Engineer: How does a helix cover a surface where greasy side chains lie among hydroxyls, histidines and charges? That is the problem on ribosome-binding factor A from Geobacter sp.

The target sequence is: MVKRSDKVGEEIHKIISELLIKGLKDPRIGFLTITGVKMTPDLRQATVYFTVHGSDEDKKNSEAGLNSAKGYIRKEIGQALKMRFVPEVLFKYDTSLDYGQHIESILKEIGATDDGEQS

The starting minibinder is: HEEEELKKLKEEIEEIFKKIQKVFEKIMKRAAKLGPPAEAEDEEAVDRMIMAKDLVFYFLQKYEKGISVRTSRRIRNALRKVLRRLERILRRL

In silico complex, binder last:
């Protein structure tokens, strides 16, 4: 059985990734991805890990843009998950998460979902 | 040599990703114009775009620190599959 905080963290990861692709138009947000979300057990805080391709200035601008969009992001989380108390969102630049396992699952899924490429 | 092959793969990956972005933007424009009838296509395209973005970020991050040619080829091939899937989605819209 998966902890509720882990499940909520995975759902928040999806929501923010979709918002980055479809909804956020802040020019300070450069080329970045969300690498993981860690929830506190009481569901009051979500730490959102991200990485940026670019210079140190691109990293700082992207972090500023993410922080500026924090209210909008929290609103979307609350609506999608029907939470009574929407967690506080903290953005941290990621240097430590196990990214390789995530990539392997993507490579496997793309292969499995594209059966027309069998040989 | 291996360094030269990785450089070629990097160029291919970046080029394929640009094409993915262009096709994705066309899908989003058509889906927005059509509204609810295109919701399934919109959702699938977003999922595929997220996957492509994650693959490209991983490749670019590891390129500076060492990535195998085999893994790089798997990423390029996966991006080609994403591009073809998005092109099929676009044709349905």
């Amino acid at each position: 059985m998966v902890k509720r905080s882990d499940k909520v963290g995975e759902e928040i990861h999806k929501i923010i990734s979709e918002l980055l692709i479809k909804g956020l138009k802040d020019p300070r947000i450069g080329f970045l991805t969300i690498t993981g979300v860690k929830m506190t057990p009481d569901l009051r805080q979500a730490t959102v890990y991200f990485t940026v391709h670019g210079s140190d200035e691109d990293k700082k601008n992207s972090e500023a843009g993410l922080n500026s969009a924090k209210g909008y992001i929290r609103k979307e989380i609350g609506q999608a998950l029907k939470m009574r108390f929407v967690p506080e969102v903290l953005f941290k630049y990621d240097t430590s998460l196990d990214y390789g396992q995530h990539i392997e699952s993507i490579l496997k899924e793309i292969g499995a979902t594209d059966d027309g490429e069998q040989s | 040599h291996e360094e030269e092959e990785l450089k070629k793969l990097k160029e291919e990956i970046e080029e394929i990703f640009k094409k993915i972005q262009k096709v994705f933007e066309k899908i989003m424009k058509r889906a927005a114009k059509l509204g609810p009838p295109a919701e399934a296509e919109d959702e699938e395209a977003v999922d595929r775009m997220i996957m492509a973005k994650d693959l490209v970020f991983y490749f670019l991050q590891k390129y500076e620190k060492g990535i195998s040619v085999r893994t790089s080829r798997r990423i390029r091939n996966a991006l080609r599959k994403v591009l073809r899937r998005l092109e099929r989605i676009l044709r349905r819209l």

Analyst: Its second helix makes most of the contact, flanked by the first and third. All structures and binding effects here are model predictions, not laboratory measurements.

Engineer: What about a binder with lysine in place of Met51 and valine in place of Phe57?

Analyst: In the second helix, Met51 lies against the target's Ile106, Glu109 and Ile110, while Phe57 spans its Phe31 to Thr33 and Thr51 to His53. The mutant ranks higher and becomes the parent, the best design so far. Lys51 keeps Ile106 and forms a salt bridge with Glu109; Val57 touches just Phe31 and Thr33. Charge pairing or reduced crowding could help, but neither is isolated.

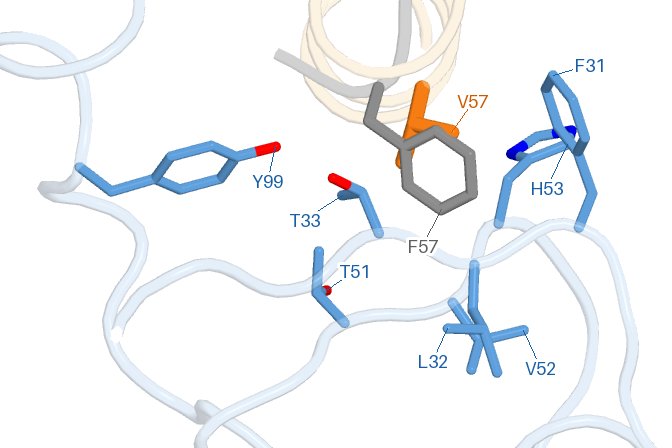
Valine in place of Phe57 near the target's Phe31, Thr33 and His53, with the old side chain gray, the new orange and target residues blue. In every panel, a dashed line is a polar contact in that particular model; some don't hold up in repeat predictions, and the text doesn't count them.

Engineer: Glycine in place of Leu55, with tyrosine in place of Lys65?

Analyst: Leu55 nestles against the target's Ile103, Ile106 and Leu107, and Lys65 meets its Leu97. The pair is strongly disfavored by the calculation, which finds no reliable binding arrangement. Glycine removes a hydrophobic side chain and tends to loosen helices, though the tyrosine may share the blame.

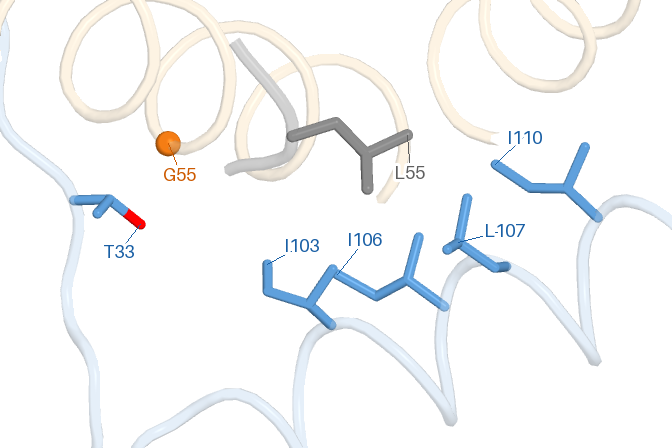
Glycine in place of Leu55, overlaid on the parent's pose beside the target's Ile103, Ile106 and Leu107.

Engineer: Serine in place of Val57?

Analyst: Val57 rests on the target's Phe31 and Thr33. Serine is predicted to be harmful, so valine stays. It hydrogen-bonds to Thr33 but leaves Phe31, suggesting that the polar bond cannot repay the lost nonpolar contact.

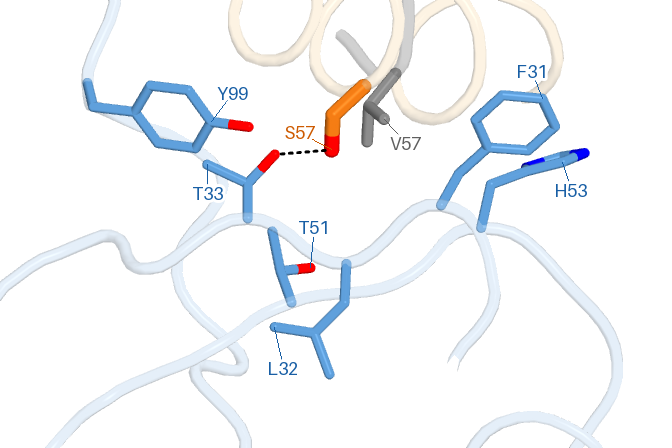
Serine in place of Val57, with the target's Phe31 and Thr33.

Engineer: Asparagine in place of Gln61?

Analyst: Gln61, further along that helix, hydrogen-bonds to the target's Thr51 and Val52 backbone. The substitution is computed to be favorable and joins the parent. Asn61 keeps those bonds, adds one to His53, and touches Leu97, so the shorter side chain may fit more snugly. The binder's Lys81 also pairs with the target's Glu117.

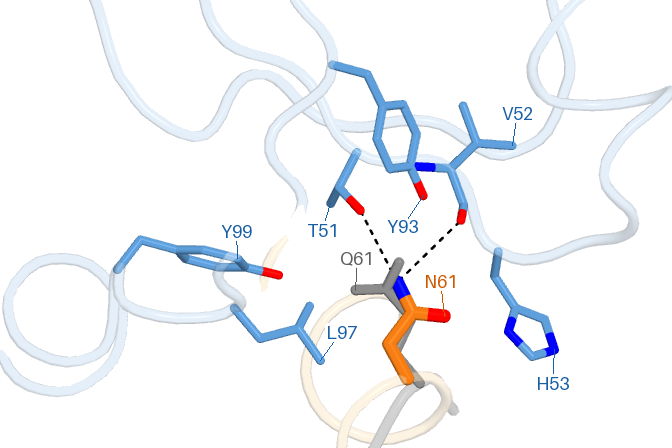
Asparagine in place of Gln61, with the target's Thr51, Val52, His53 and Leu97.

Engineer: Isoleucine in place of Phe17?

Analyst: From the first helix, Phe17 meets the target's Phe31. This mutant ranks far lower. Isoleucine still reaches Phe31, so the contacts explain little; the aromatic ring may pack better or brace the binder's helices.

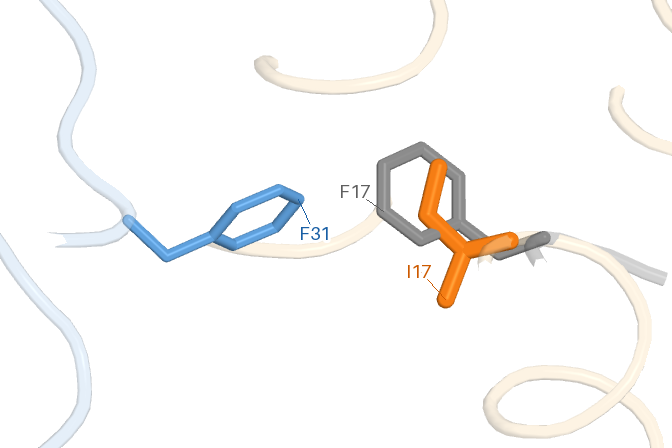
Isoleucine in place of Phe17, beside the target's Phe31.

Engineer: Threonine in place of Val46?

Analyst: Early in the second helix, Val46 touches the target's Glu18, Ile21 and Lys22. Threonine is predicted to be harmless but no gain, and is not kept. Only the Lys22 contact remains; this charged edge presumably tolerates a hydroxyl. The binder's Lys81 loses its salt bridge too, so that pairing seems dispensable.

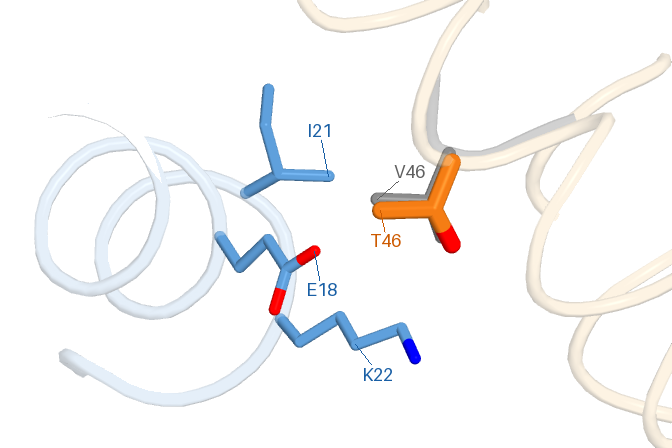
Threonine in place of Val46, with the target's Glu18, Ile21 and Lys22.

Engineer: Tyrosine in place of Ile50?

Analyst: Ile50 sits against Ser17, Glu18 and Ile21 on a target helix. Tyrosine is disfavored by the calculation. It retains these and reaches Lys14, but the binder's Asp47 nears the like-charged Glu18, and its Asp54 loses a hydrogen bond to the target's Thr33. The bulky ring may shift the helix.

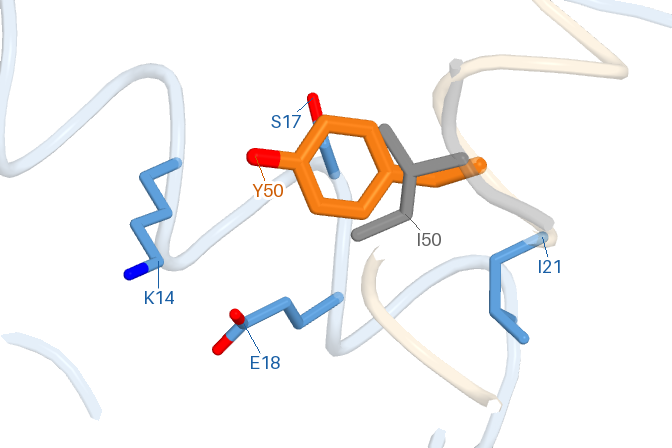
Tyrosine in place of Ile50, with the target's Lys14, Ser17, Glu18 and Ile21.

Engineer: And leucine in place of Ile50?

Analyst: Against the same patch, leucine is computed to be very unfavorable, so isoleucine stays. Leu50 keeps the target's Ser17 and Ile21 but misses Glu18. That small difference hardly explains the drop; isoleucine's branching near the backbone may matter.

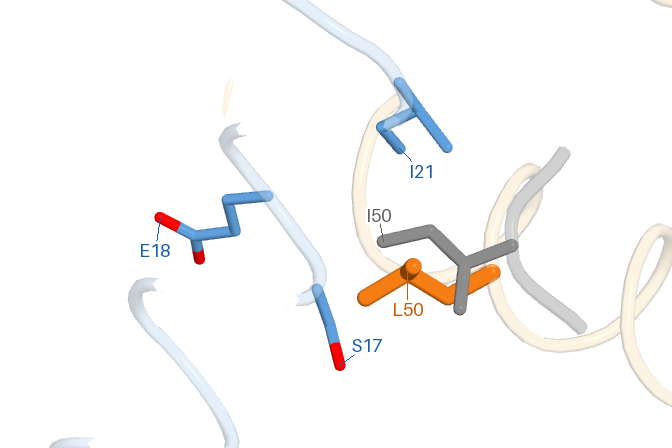
Leucine in place of Ile50, with the target's Ser17, Glu18 and Ile21.

Engineer: Glutamate in place of Leu60?

Analyst: Leu60 leans on His53 in a target loop. The mutant ranks much lower. Glutamate still touches His53, but a partly buried charge there probably pays for shedding water.

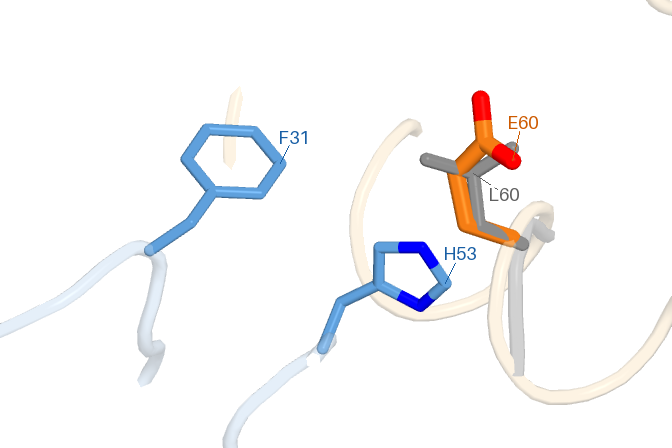
Glutamate in place of Leu60, near the target's Phe31 and His53.

Engineer: Aspartate in place of Leu60, plus asparagine in place of Lys65?

Analyst: The old residues touch the target's His53 and Leu97, respectively. Together the substitutions are predicted to be very harmful. Asp60 stays on His53, while Asn65 finds no stable partner. The acid may suffer as glutamate does, though its effect is not separated.

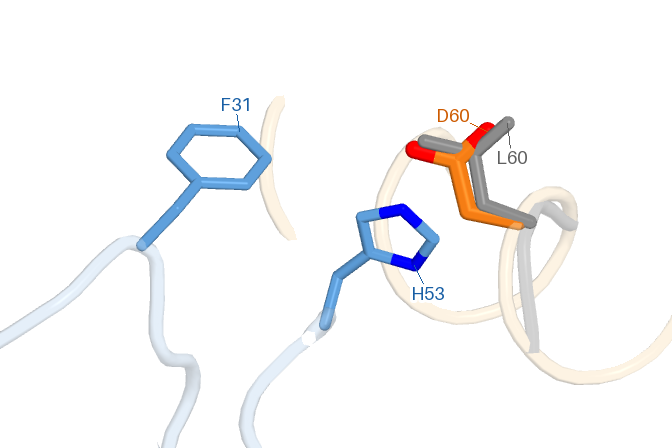
Aspartate in place of Leu60, near the target's Phe31 and His53.

Engineer: Glutamine in place of Arg48, with isoleucine in place of Leu60?

Analyst: Arg48 only grazes the target's Thr113, and Leu60 has its His53 contact. The calculation strongly disfavors this mutant. Gln48 makes no lasting contact, and Ile60 still meets His53. Shape could matter at position 60, but the lost arginine may contribute.

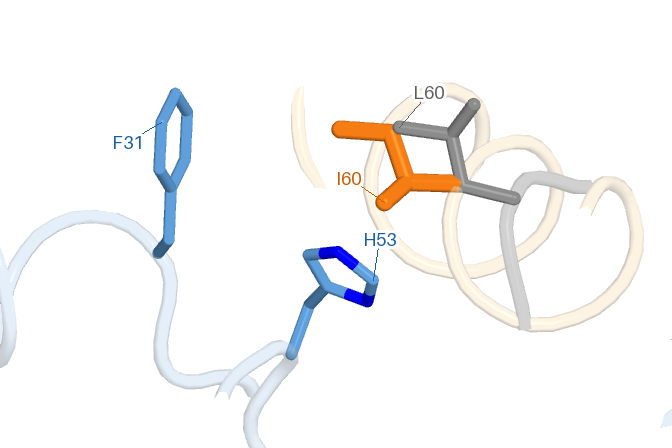
Isoleucine in place of Leu60, near the target's Phe31 and His53.

Engineer: Phenylalanine in place of Leu60, alone?

Analyst: With a ring replacing leucine against the target's His53, the design ranks far lower, and Leu60 remains. Phe60 touches His53, but the binder's Asn61 loses its hydrogen bond to that histidine. Apparently the site needs leucine's shape as well as its nonpolar character.

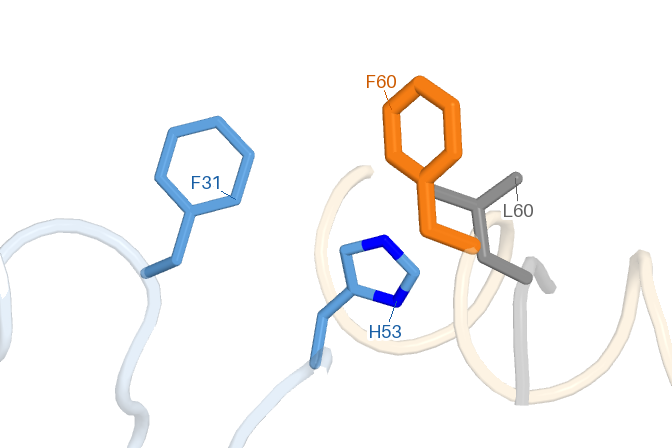
Phenylalanine in place of Leu60, near the target's Phe31 and His53.

Engineer: Phenylalanine in place of Arg74?

Analyst: From the third helix, Arg74 forms a salt bridge with the target's Glu104 and lies along Leu107. The substitution is computed to be unfavorable and is dropped. The ring keeps Leu107 but cannot pair with the acid, which likely accounts for the loss.

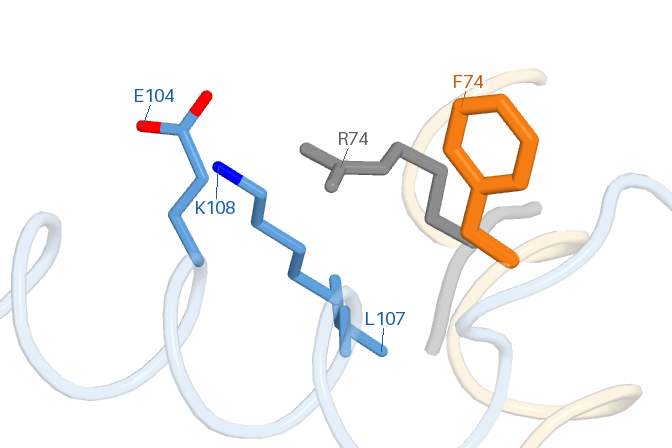
Phenylalanine in place of Arg74, with the target's Glu104 and Leu107.

Engineer: Tryptophan in place of Met49, and isoleucine in place of Tyr58?

Analyst: In the second helix, Met49 contacts the target's Ile21, and Tyr58 its Tyr99 and Ile103. This mutant ranks below the parent. Those contacts survive and Ile58 adds His102, but the binder's Asp54 loses its hydrogen bond to His102. Either substitution could be disturbing the fit.

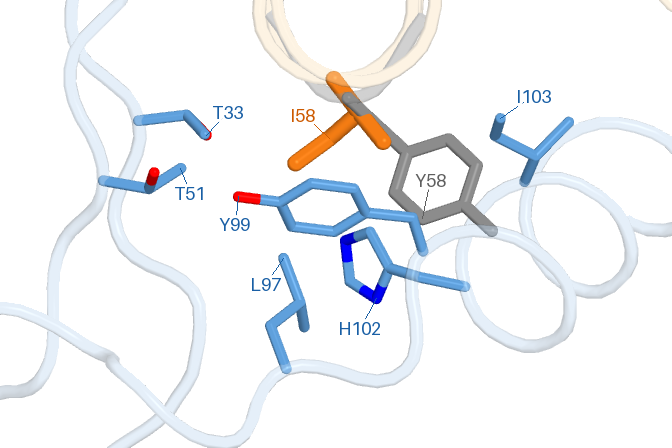
Isoleucine in place of Tyr58, with the target's Tyr99, His102 and Ile103.

Engineer: Isoleucine in place of Arg84?

Analyst: This third-helix arginine pairs with the target's Glu117 in the starting design but has no consistent partner in the parent. The substitution is computed to be about neutral and is not adopted. Isoleucine finds no partner either, so the position seems peripheral.

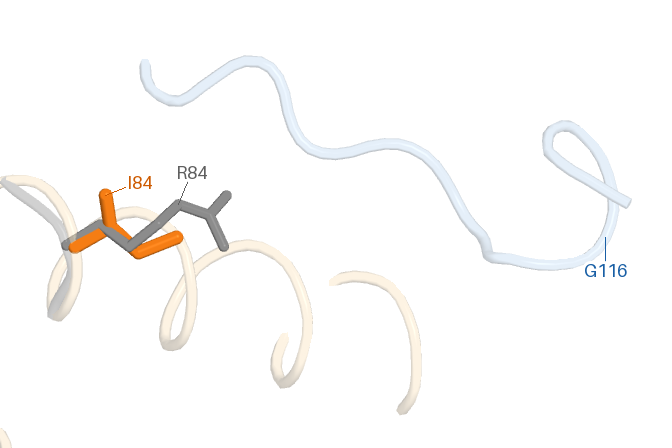
Isoleucine in place of Arg84, near the target's Gly116.

Engineer: Leucine in place of Asn61?

Analyst: Asn61 hydrogen-bonds to the target's Thr51, His53 and Val52 backbone, and touches Leu97. Leucine is favored by the calculation and carried forward. It gives up those bonds and settles against Thr51, His53 and Tyr99. Like asparagine, it is shorter than glutamine and branches at the same carbon, so fit may matter more here than hydrogen bonding.

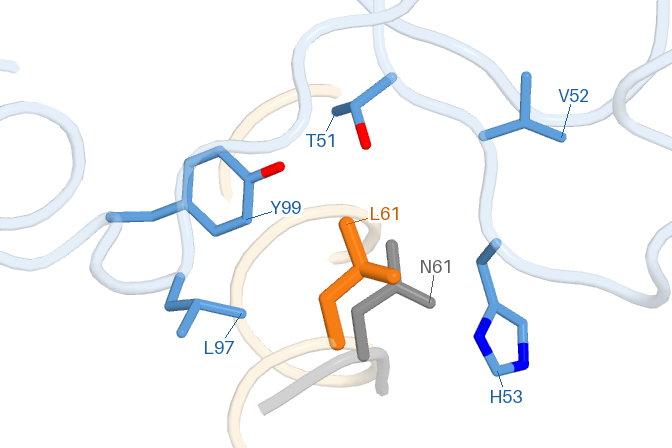
Leucine in place of Asn61, with the target's Thr51, His53 and Tyr99.

Engineer: Which design is best overall?

Analyst: The one with Lys51, Val57 and Leu61. It ranks far above the start, with a confidently predicted interface.

Its sequence is: HEEEELKKLKEEIEEIFKKIQKVFEKIMKRAAKLGPPAEAEDEEAVDRMIKAKDLVVYFLLKYEKGISVRTSRRIRNALRKVLRRLERILRRL

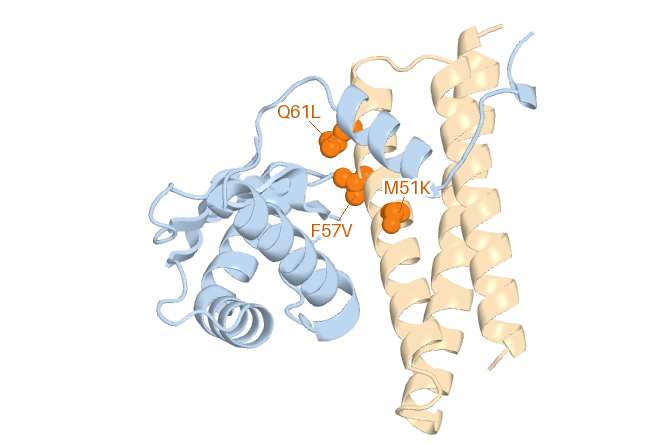
The final complex, with the target pale blue, the binder pale orange and side chains differing from the start as orange spheres.

Engineer: What does this target want from a binder?

Analyst: The predictions favor closely fitted nonpolar side chains: the binder's Phe17 and Val57 on the target's Phe31, Ile50 on its Ile21, and Leu60 and Leu61 around its His53. On evidence from paired substitutions only, they also favor Leu55 and Tyr58 against the target's helix bearing Ile103. Positive charges suit that helix's acids, with Arg74 facing Glu104 and, less certainly, Lys51 facing Glu109. Binder positions 46 and 84 appear more forgiving.

The predictions argue against serine at 57, acids or phenylalanine at 60, and an uncharged ring at 74. They also discourage treating hydrophobic residues as interchangeable, particularly at 17, 50 and 60, where a replacement can touch the same target residue and still rank far lower.